# A nanobody against the sensor kinase CqsS

The site on CqsS, the CAI-1 autoinducer sensor kinase/phosphatase of an unclassified Flavobacterium, posed a problem of mixed chemistry. Its helices and loops interspersed glutamines and charged groups with hydrophobic side chains, and a nanobody had to cover the greasy parts without stranding the polar ones. All structures and binding effects here were computed rather than measured, and may be mistaken.

Target: MDNEAVVDCGVEKRQINTTNNILPDVYDLGGKTILVVEDNSINQMVIKMITKKWLNTTVIYANNGQEGIEVIKTNKIDIVLMDLQMPVMDGYGATQAIRSGAAGLENVAIPIIAVTADVMEVTKKQIEQIGMNNYISKPIKKQELYEMVKELVF

Starting nanobody: EVQLLESGGGEVQPGGSLRLSCAASGFTVSEYIMSWYRQAPGKQREWVSHIGGGKYIDYAESVKGRFTISRDNAKNTLYLQMSSLRAEDTAVYYCARGDIVRGKYSLVWGQGTLVTVKP

Predicted complex (target, then binder):
């Protein structure tokens, strides 16, 4: 079946070291844990569907930035998918808290991918300035997510 | 070369005030997350405050309402205004800059400046 049904076509500007026209037969993160910080349950479900067959992969969900910080304090997180606009604490505030050490000095360097519908140059500069490692545009493409996560965690 | 040089530490009575400065060179402070940390004798280094953009300022609960982080972009300098100082604020205070280097986020530290609040 078409595992790209929920991914946007023609949106992505970012360079990826692997060819996007070849889909891996096996998605496997070797025991790594992803934290998804996203307030919208439909958006969380999209990520659940994308990752449901990924081997040796744990995905934890947080509903806002503050909850995400608490998850980081109490769990070993290898990478964060950070939605940029959320209630309580937005993705920029949560990232800044992580990077400054408010979630623990041992967690300052966790890779963070911004998840955003907005790929304008001003947004890309804000993502870089706040210390996010990369971004992925909505709707999320399964192969692009896998390759970006794999590059940042290995 | 990236350098962070803290100053403004010293001895103060309880309830007093100090302003710490962190002069930066080799980068523009407004383009990065800048932080203050402190380390009391025998304790682990702990976060005090950070500033990343205008609305992204936050403080450790123990200093909220007493400390103010700011920066002067013309002088490329980060500040920590400390007031209502207490004995538990005694520590070496460090300025830090975060950046992505070869895909990894890391901190660059200053040398620290000692703040002593007399008991």
């Amino acid at each position: 079946m078409d595992n790209e049904a929920v991914v946007d076509c023609g949106v992505e500007k970012r360079q990826i070291n692997t060819t996007n026209n070849i889909l891996p037969d096996v998605y496997d993160l070797g025991g790594k844990t992803i934290l998804v910080v996203e307030d919208n349950s439909i958006n969380q479900m999209v990520i659940k569907m994308i990752t449901k067959k990924w081997l040796n992969t744990t995905v934890i969900y947080a509903n806002n930035g503050q909850e995400g910080i608490e998850v980081i304090k109490t769990n070993k997180i290898d990478i964060v998918l950070m939605d940029l606009q959320m209630p309580v604490m937005d993705g920029y505030g949560a990232t800044q808290a992580i990077r400054s050490g408010a979630a623990g000095l041992e967690n300052v360097a966790i890779p963070i991918i911004a998840v955003t519908a907005d790929v304008m140059e001003v947004t890309k500069k804000q993502i870089e300035q706040i210390g996010m490692n990369n971004y992925i545009s909505k709707p999320i493409k399964k192969q692009e997510l896998y390759e970006m996560v794999k590059e940042l965690v290995f | 070369e990236v350098q962070l040089l803290e100053s403004g530490g010293g001895e103060v009575q309880p309830g007093g005030s100090l302003r710490l400065s962190c002069a930066a060179s080799g980068f523009t402070v407004s383009e990065y997350i800048m932080s203050w940390y402190r380390q009391a004798p025998g304790k682990q280094r702990e976060w005090v405050s950070h500033i990343g953009g205008g609305k992204y300022i936050d403080y450790a609960e123990s200093v909220k309402g007493r400390f103010t982080i700011s920066r002067d972009n013309a002088k490329n300098t980060l500040y920590l205004q400390m007031s209502s100082l207490r004995a538990e604020d005694t520590a070496v205070y460090y300025c830090a800059r975060g950046d992505i280097v070869r895909g990894k986020y890391s901190l660059v530290w200053g040398q620290g400046t000692l703040v002593t609040v007399k008991p």

Numbering is sequential along each chain and follows no antibody scheme. Each trial was compared with the parent, the best design up to that point.

## CDR2 and the target helices

Trial 1 combined G to P at position 53, G to L at 54 and K to R at 104. Predicted recognition of the target was far better, and this became the parent. The glycines had offered almost no contact, whereas P53 rested on target Q129 and L54 lay against target Y92, Q126 and I130. In CDR3, R104 reached target A109. Added nonpolar packing plausibly helped, though this trial could not apportion the credit.

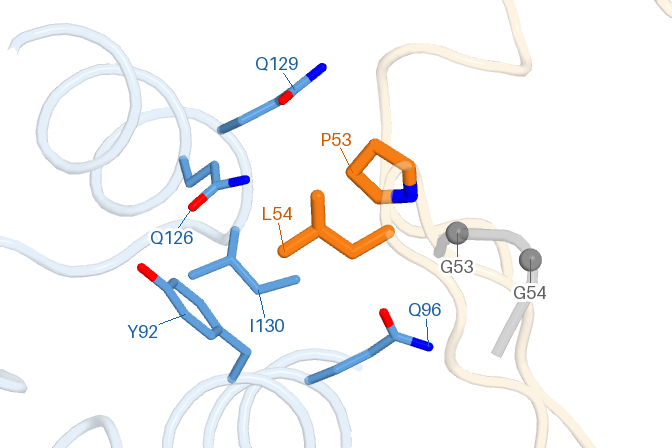
G to P at 53 and G to L at 54 near target Y92, Q129 and I130, with the old binder overlaid on the new pose (old side chains gray, new orange, target blue). These views use one predicted model apiece and draw its polar contacts as dashes; only those that persist from model to model count as bonds in the text.

Trial 2 changed K to G at position 55. The modelled strength of binding grew, and the replacement was kept. The lysine's original salt bridge to target D90 was already absent in the parent, and glycine made no lasting contact either. Contacts did not explain the gain; perhaps glycine eased the turn of the loop.

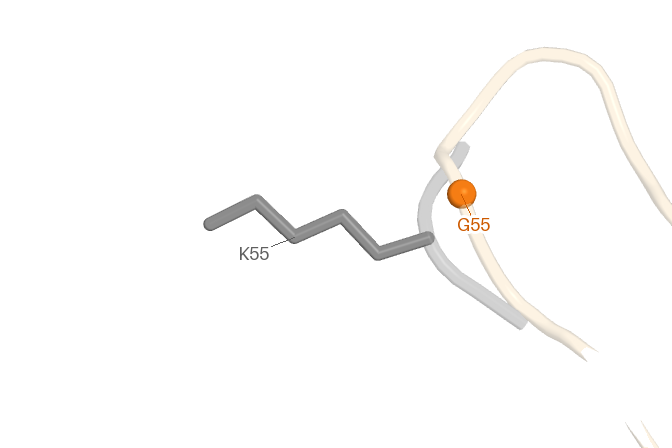
K to G at 55, with no target residue close enough to draw.

My read on trial 3, L to R at position 54, was no real difference in predicted affinity, so leucine stayed. Arginine held on to target Y92 but gave up Q126 and I130. Binder P53 picked up I130 and binder H50 gained a hydrogen bond to target Q96, which may have compensated.

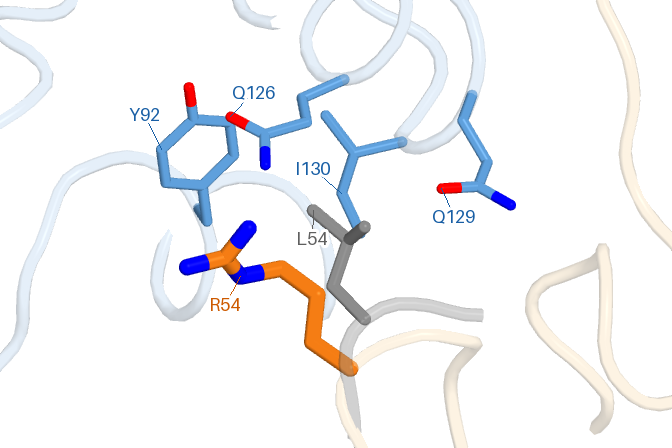
L to R at 54, with target Y92, Q126, Q129 and I130.

Trial 4 made P to N at position 53, L to P at 54 and Y to F at 56. Computed affinity fell sharply, and the parent stood. N53 formed hydrogen bonds to target Q96 and Q129, but P54 lost the leucine's packing, and F56, lacking a hydroxyl, lost the hydrogen bond to target D90. Any of the three could have contributed.

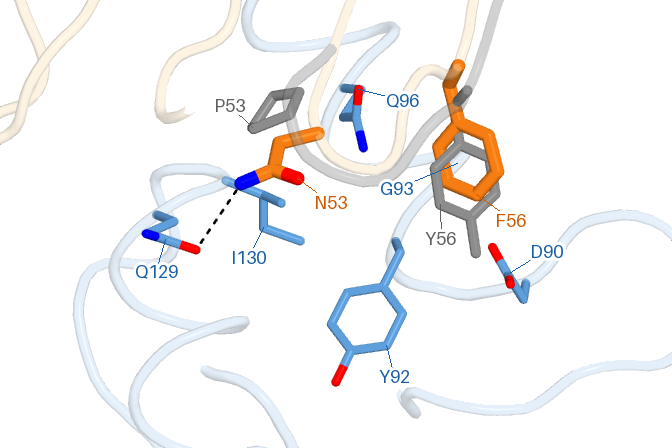
Y to F at 56 and P to N at 53, with target D90, Y92, Q96 and Q129.

## The CDR3 and CDR2 sides of the site

In trial 5, R to L at position 104 seemed to leave modelled complex formation unaffected, and was not adopted. Leucine leaned on target A109 as arginine had, suggesting that the charge was dispensable. The backbone hydrogen bond from binder G103 to target N133 disappeared without evident cost.

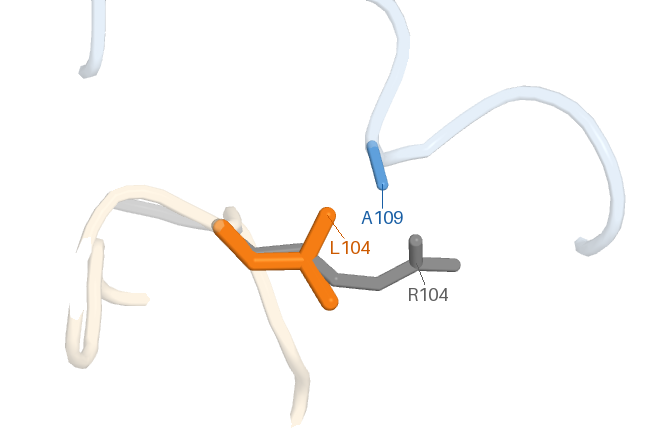
R to L at 104, beside target A109.

Trial 6 brought together P to N at position 53, L to K at 54 and Y to F at 105. The predicted effect was to weaken binding greatly, and the set was dropped. N53 only grazed the target, K54 kept just target Y92, and F105 traded target G131 for A109. Binder Y56 also lost its backbone hydrogen bond to target Q96. With both loops altered, no single replacement could be blamed.

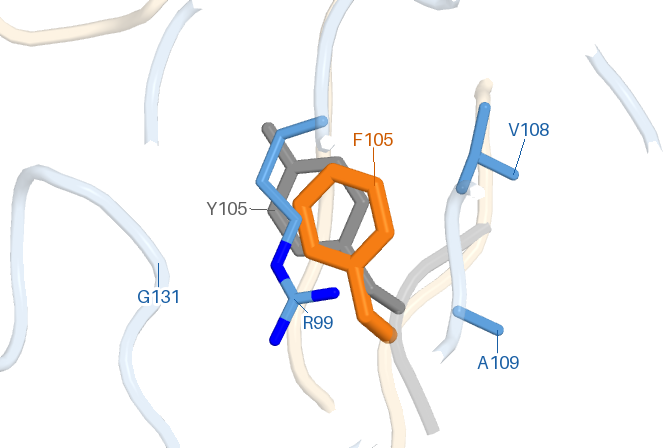
Y to F at 105, with target R99, V108, A109 and G131.

With R to Y at position 104, in trial 7, predicted recognition was poorer, so arginine remained. Tyrosine did not maintain the contact with target A109, possibly because its rigid ring could not settle where an aliphatic chain could.

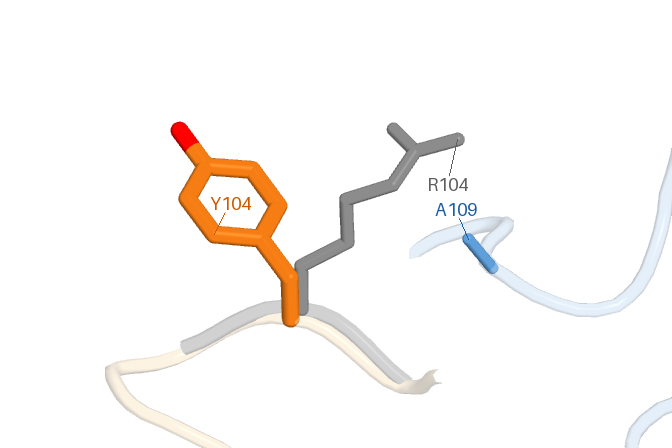
R to Y at 104, beside target A109.

Trial 8 changed R to M at position 104. The expected strength of binding persisted, and the parent was retained. Methionine merely brushed target A109, so close packing there seemed optional, and the tyrosine's penalty may have owed more to its shape than to the missing contact.

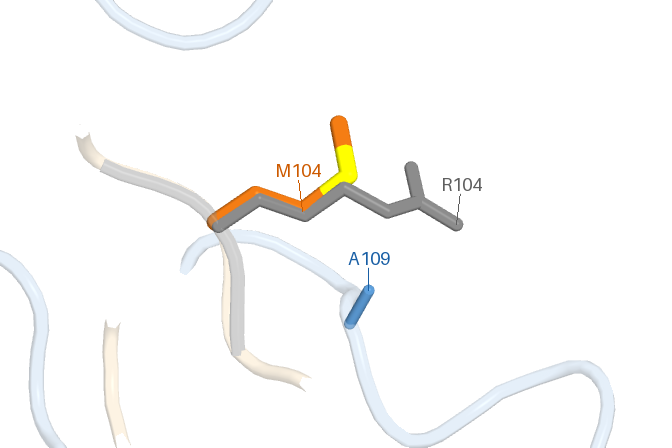
R to M at 104, beside target A109.

I read trial 9, P back to G at position 53, as a large loss in predicted affinity, and proline stayed. The packing against target Q129 vanished, as did that of binder I33 on target I130 and binder Y37 on target S100. This reversion isolated the proline's value. Its ring probably both supplied a contact and restrained CDR2 in a shape that seated other residues.

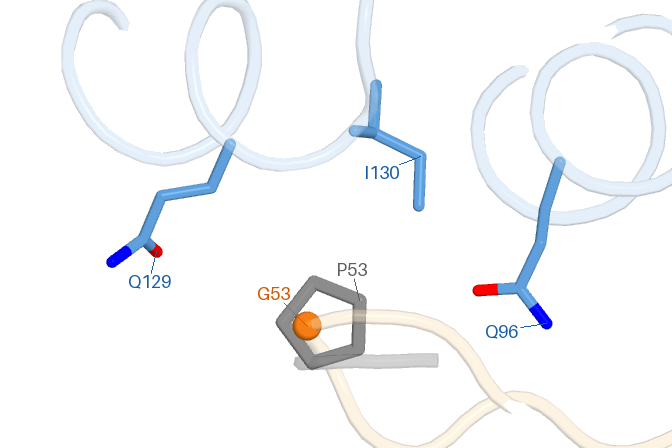
P to G at 53, with target Q96, Q129 and I130.

## The centre, around target Q96 and S100

Trial 10 made I to M at position 33, S to T at 35 and H to N at 50. Computed affinity fell, and none was kept. T35 sat more firmly on target S100, and N50 hydrogen-bonded to both Q96 and S100. However, M33 lost target R99 and S100, N50 lost target A97, and framework W109 came off target L105. The lost packing may have outweighed the additions, although the replacements were not tested separately.

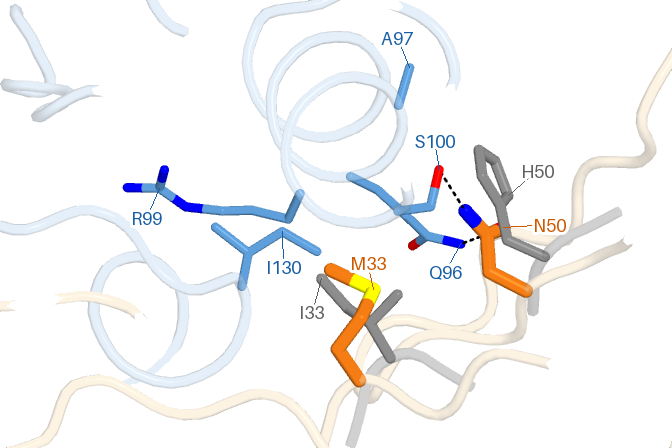
I to M at 33 and H to N at 50, with target Q96, A97, R99, S100 and I130.

## CDR3, near target R99, V108 and N133

In trial 11, I to L at position 100 appeared to favor complex formation in the model, giving a new parent. Isoleucine had touched target G131 and N133, while leucine touched only N133. The contacts offered no explanation, though moving the branch point away from the backbone might have relieved strain.

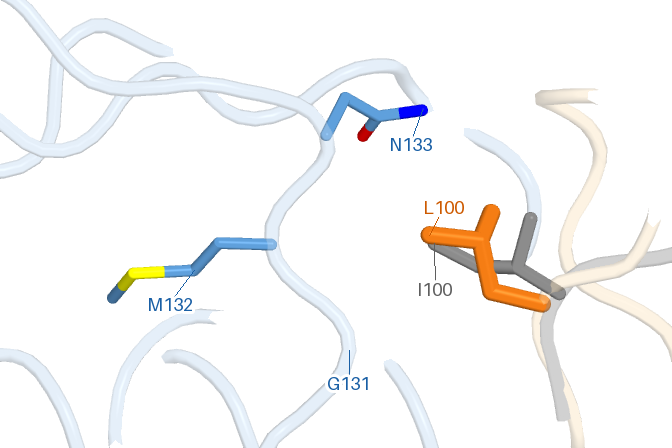
I to L at 100, with target G131, M132 and N133.

Trial 12, Y to D at position 105, was predicted to weaken binding severely and was discarded. The tyrosine had lain across target R99, V108 and G131, whereas aspartate found no stable partner, even in the positively charged R99. Framework W47 also lost its hold on target S100 and G101. A short carboxylate presumably could not replace the ring's broad surface.

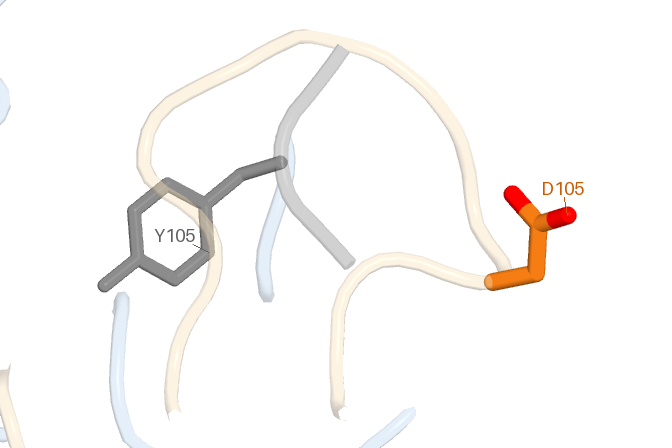
Y to D at 105, with the old binder overlaid on the new pose and no target residue close enough to draw.

After V to S at position 101, in trial 13, predicted recognition was intact but no better, so valine stayed. Neither side chain engaged the target steadily, which probably explained the indifference to polarity.

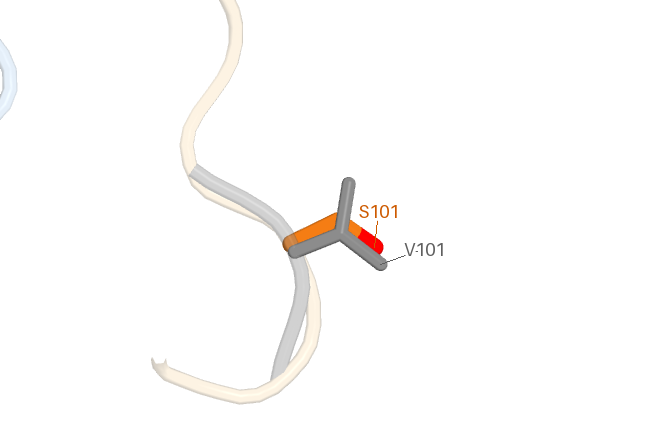
V to S at 101, with no target residue close enough to draw.

Trial 14 changed Y to Q at position 105. The modelled strength of binding shrank, though less than with aspartate, and tyrosine was retained. Glutamine hydrogen-bonded to target R99 and contacted V108 and A109, but lost G131, while binder W47 again let go of target S100. A longer, neutral side chain seemed to do only part of the ring's job.

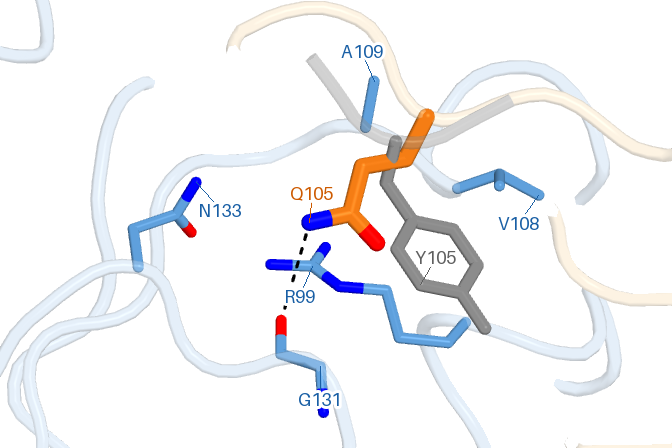
Y to Q at 105, with target R99, V108, A109 and G131.

## CDR2 beside target Q129

My read on trial 15, P to D at position 53, was a large drop in expected affinity, leaving the parent in place. Aspartate only skimmed target Q129, where proline had packed. Binder L54 lost target Q126, and binder Y56 lost its backbone hydrogen bond to target Q96. As with glycine, the disturbance spread, consistent with proline organizing the loop.

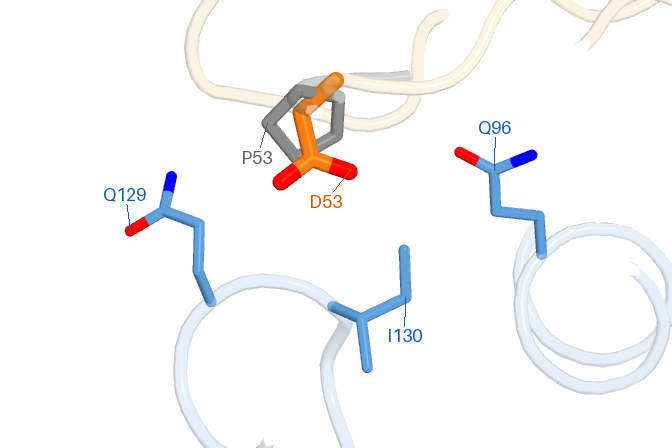
P to D at 53, with target Q96, Q129 and I130.

## The whole interface

The best design came from trial 11 and was predicted to bind far better than the start, with a confidently modelled interface. It carried G to P at 53, G to L at 54, K to G at 55, I to L at 100 and K to R at 104.

Final nanobody: EVQLLESGGGEVQPGGSLRLSCAASGFTVSEYIMSWYRQAPGKQREWVSHIGPLGYIDYAESVKGRFTISRDNAKNTLYLQMSSLRAEDTAVYYCARGDLVRGRYSLVWGQGTLVTVKP

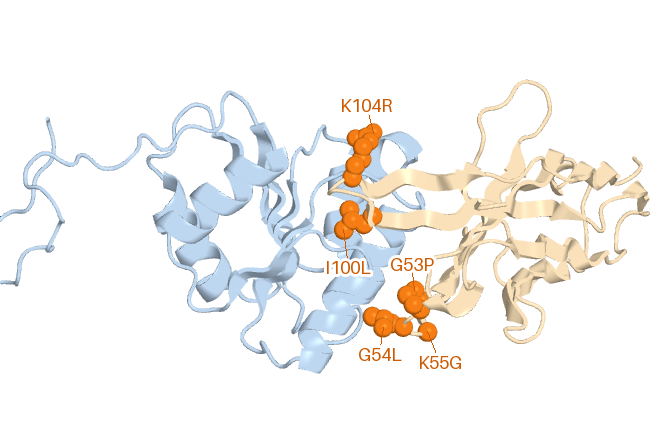
The final complex, with the target pale blue, the binder pale orange and side chains that differ from the start as orange spheres.

The predictions most clearly favored proline at binder position 53, against target Q129, and tyrosine at 105, across target R99, V108 and G131. They also preferred glycine at 55 and leucine at 100, for reasons the contacts left open. Binder I33, H50 and Y56 covered the target from D90 to S100 with packing and hydrogen bonds, though they were changed only in groups. Framework Y37, W47 and W109 added aromatic contacts that were never varied.

There was latitude at binder position 54 for leucine or arginine, at 101 for valine or serine, and at 104 for arginine, leucine or methionine. The predictions argued against glycine or aspartate at 53, tyrosine at 104, and trading the ring at 105 for a smaller polar or acidic side chain, even one that added a hydrogen bond.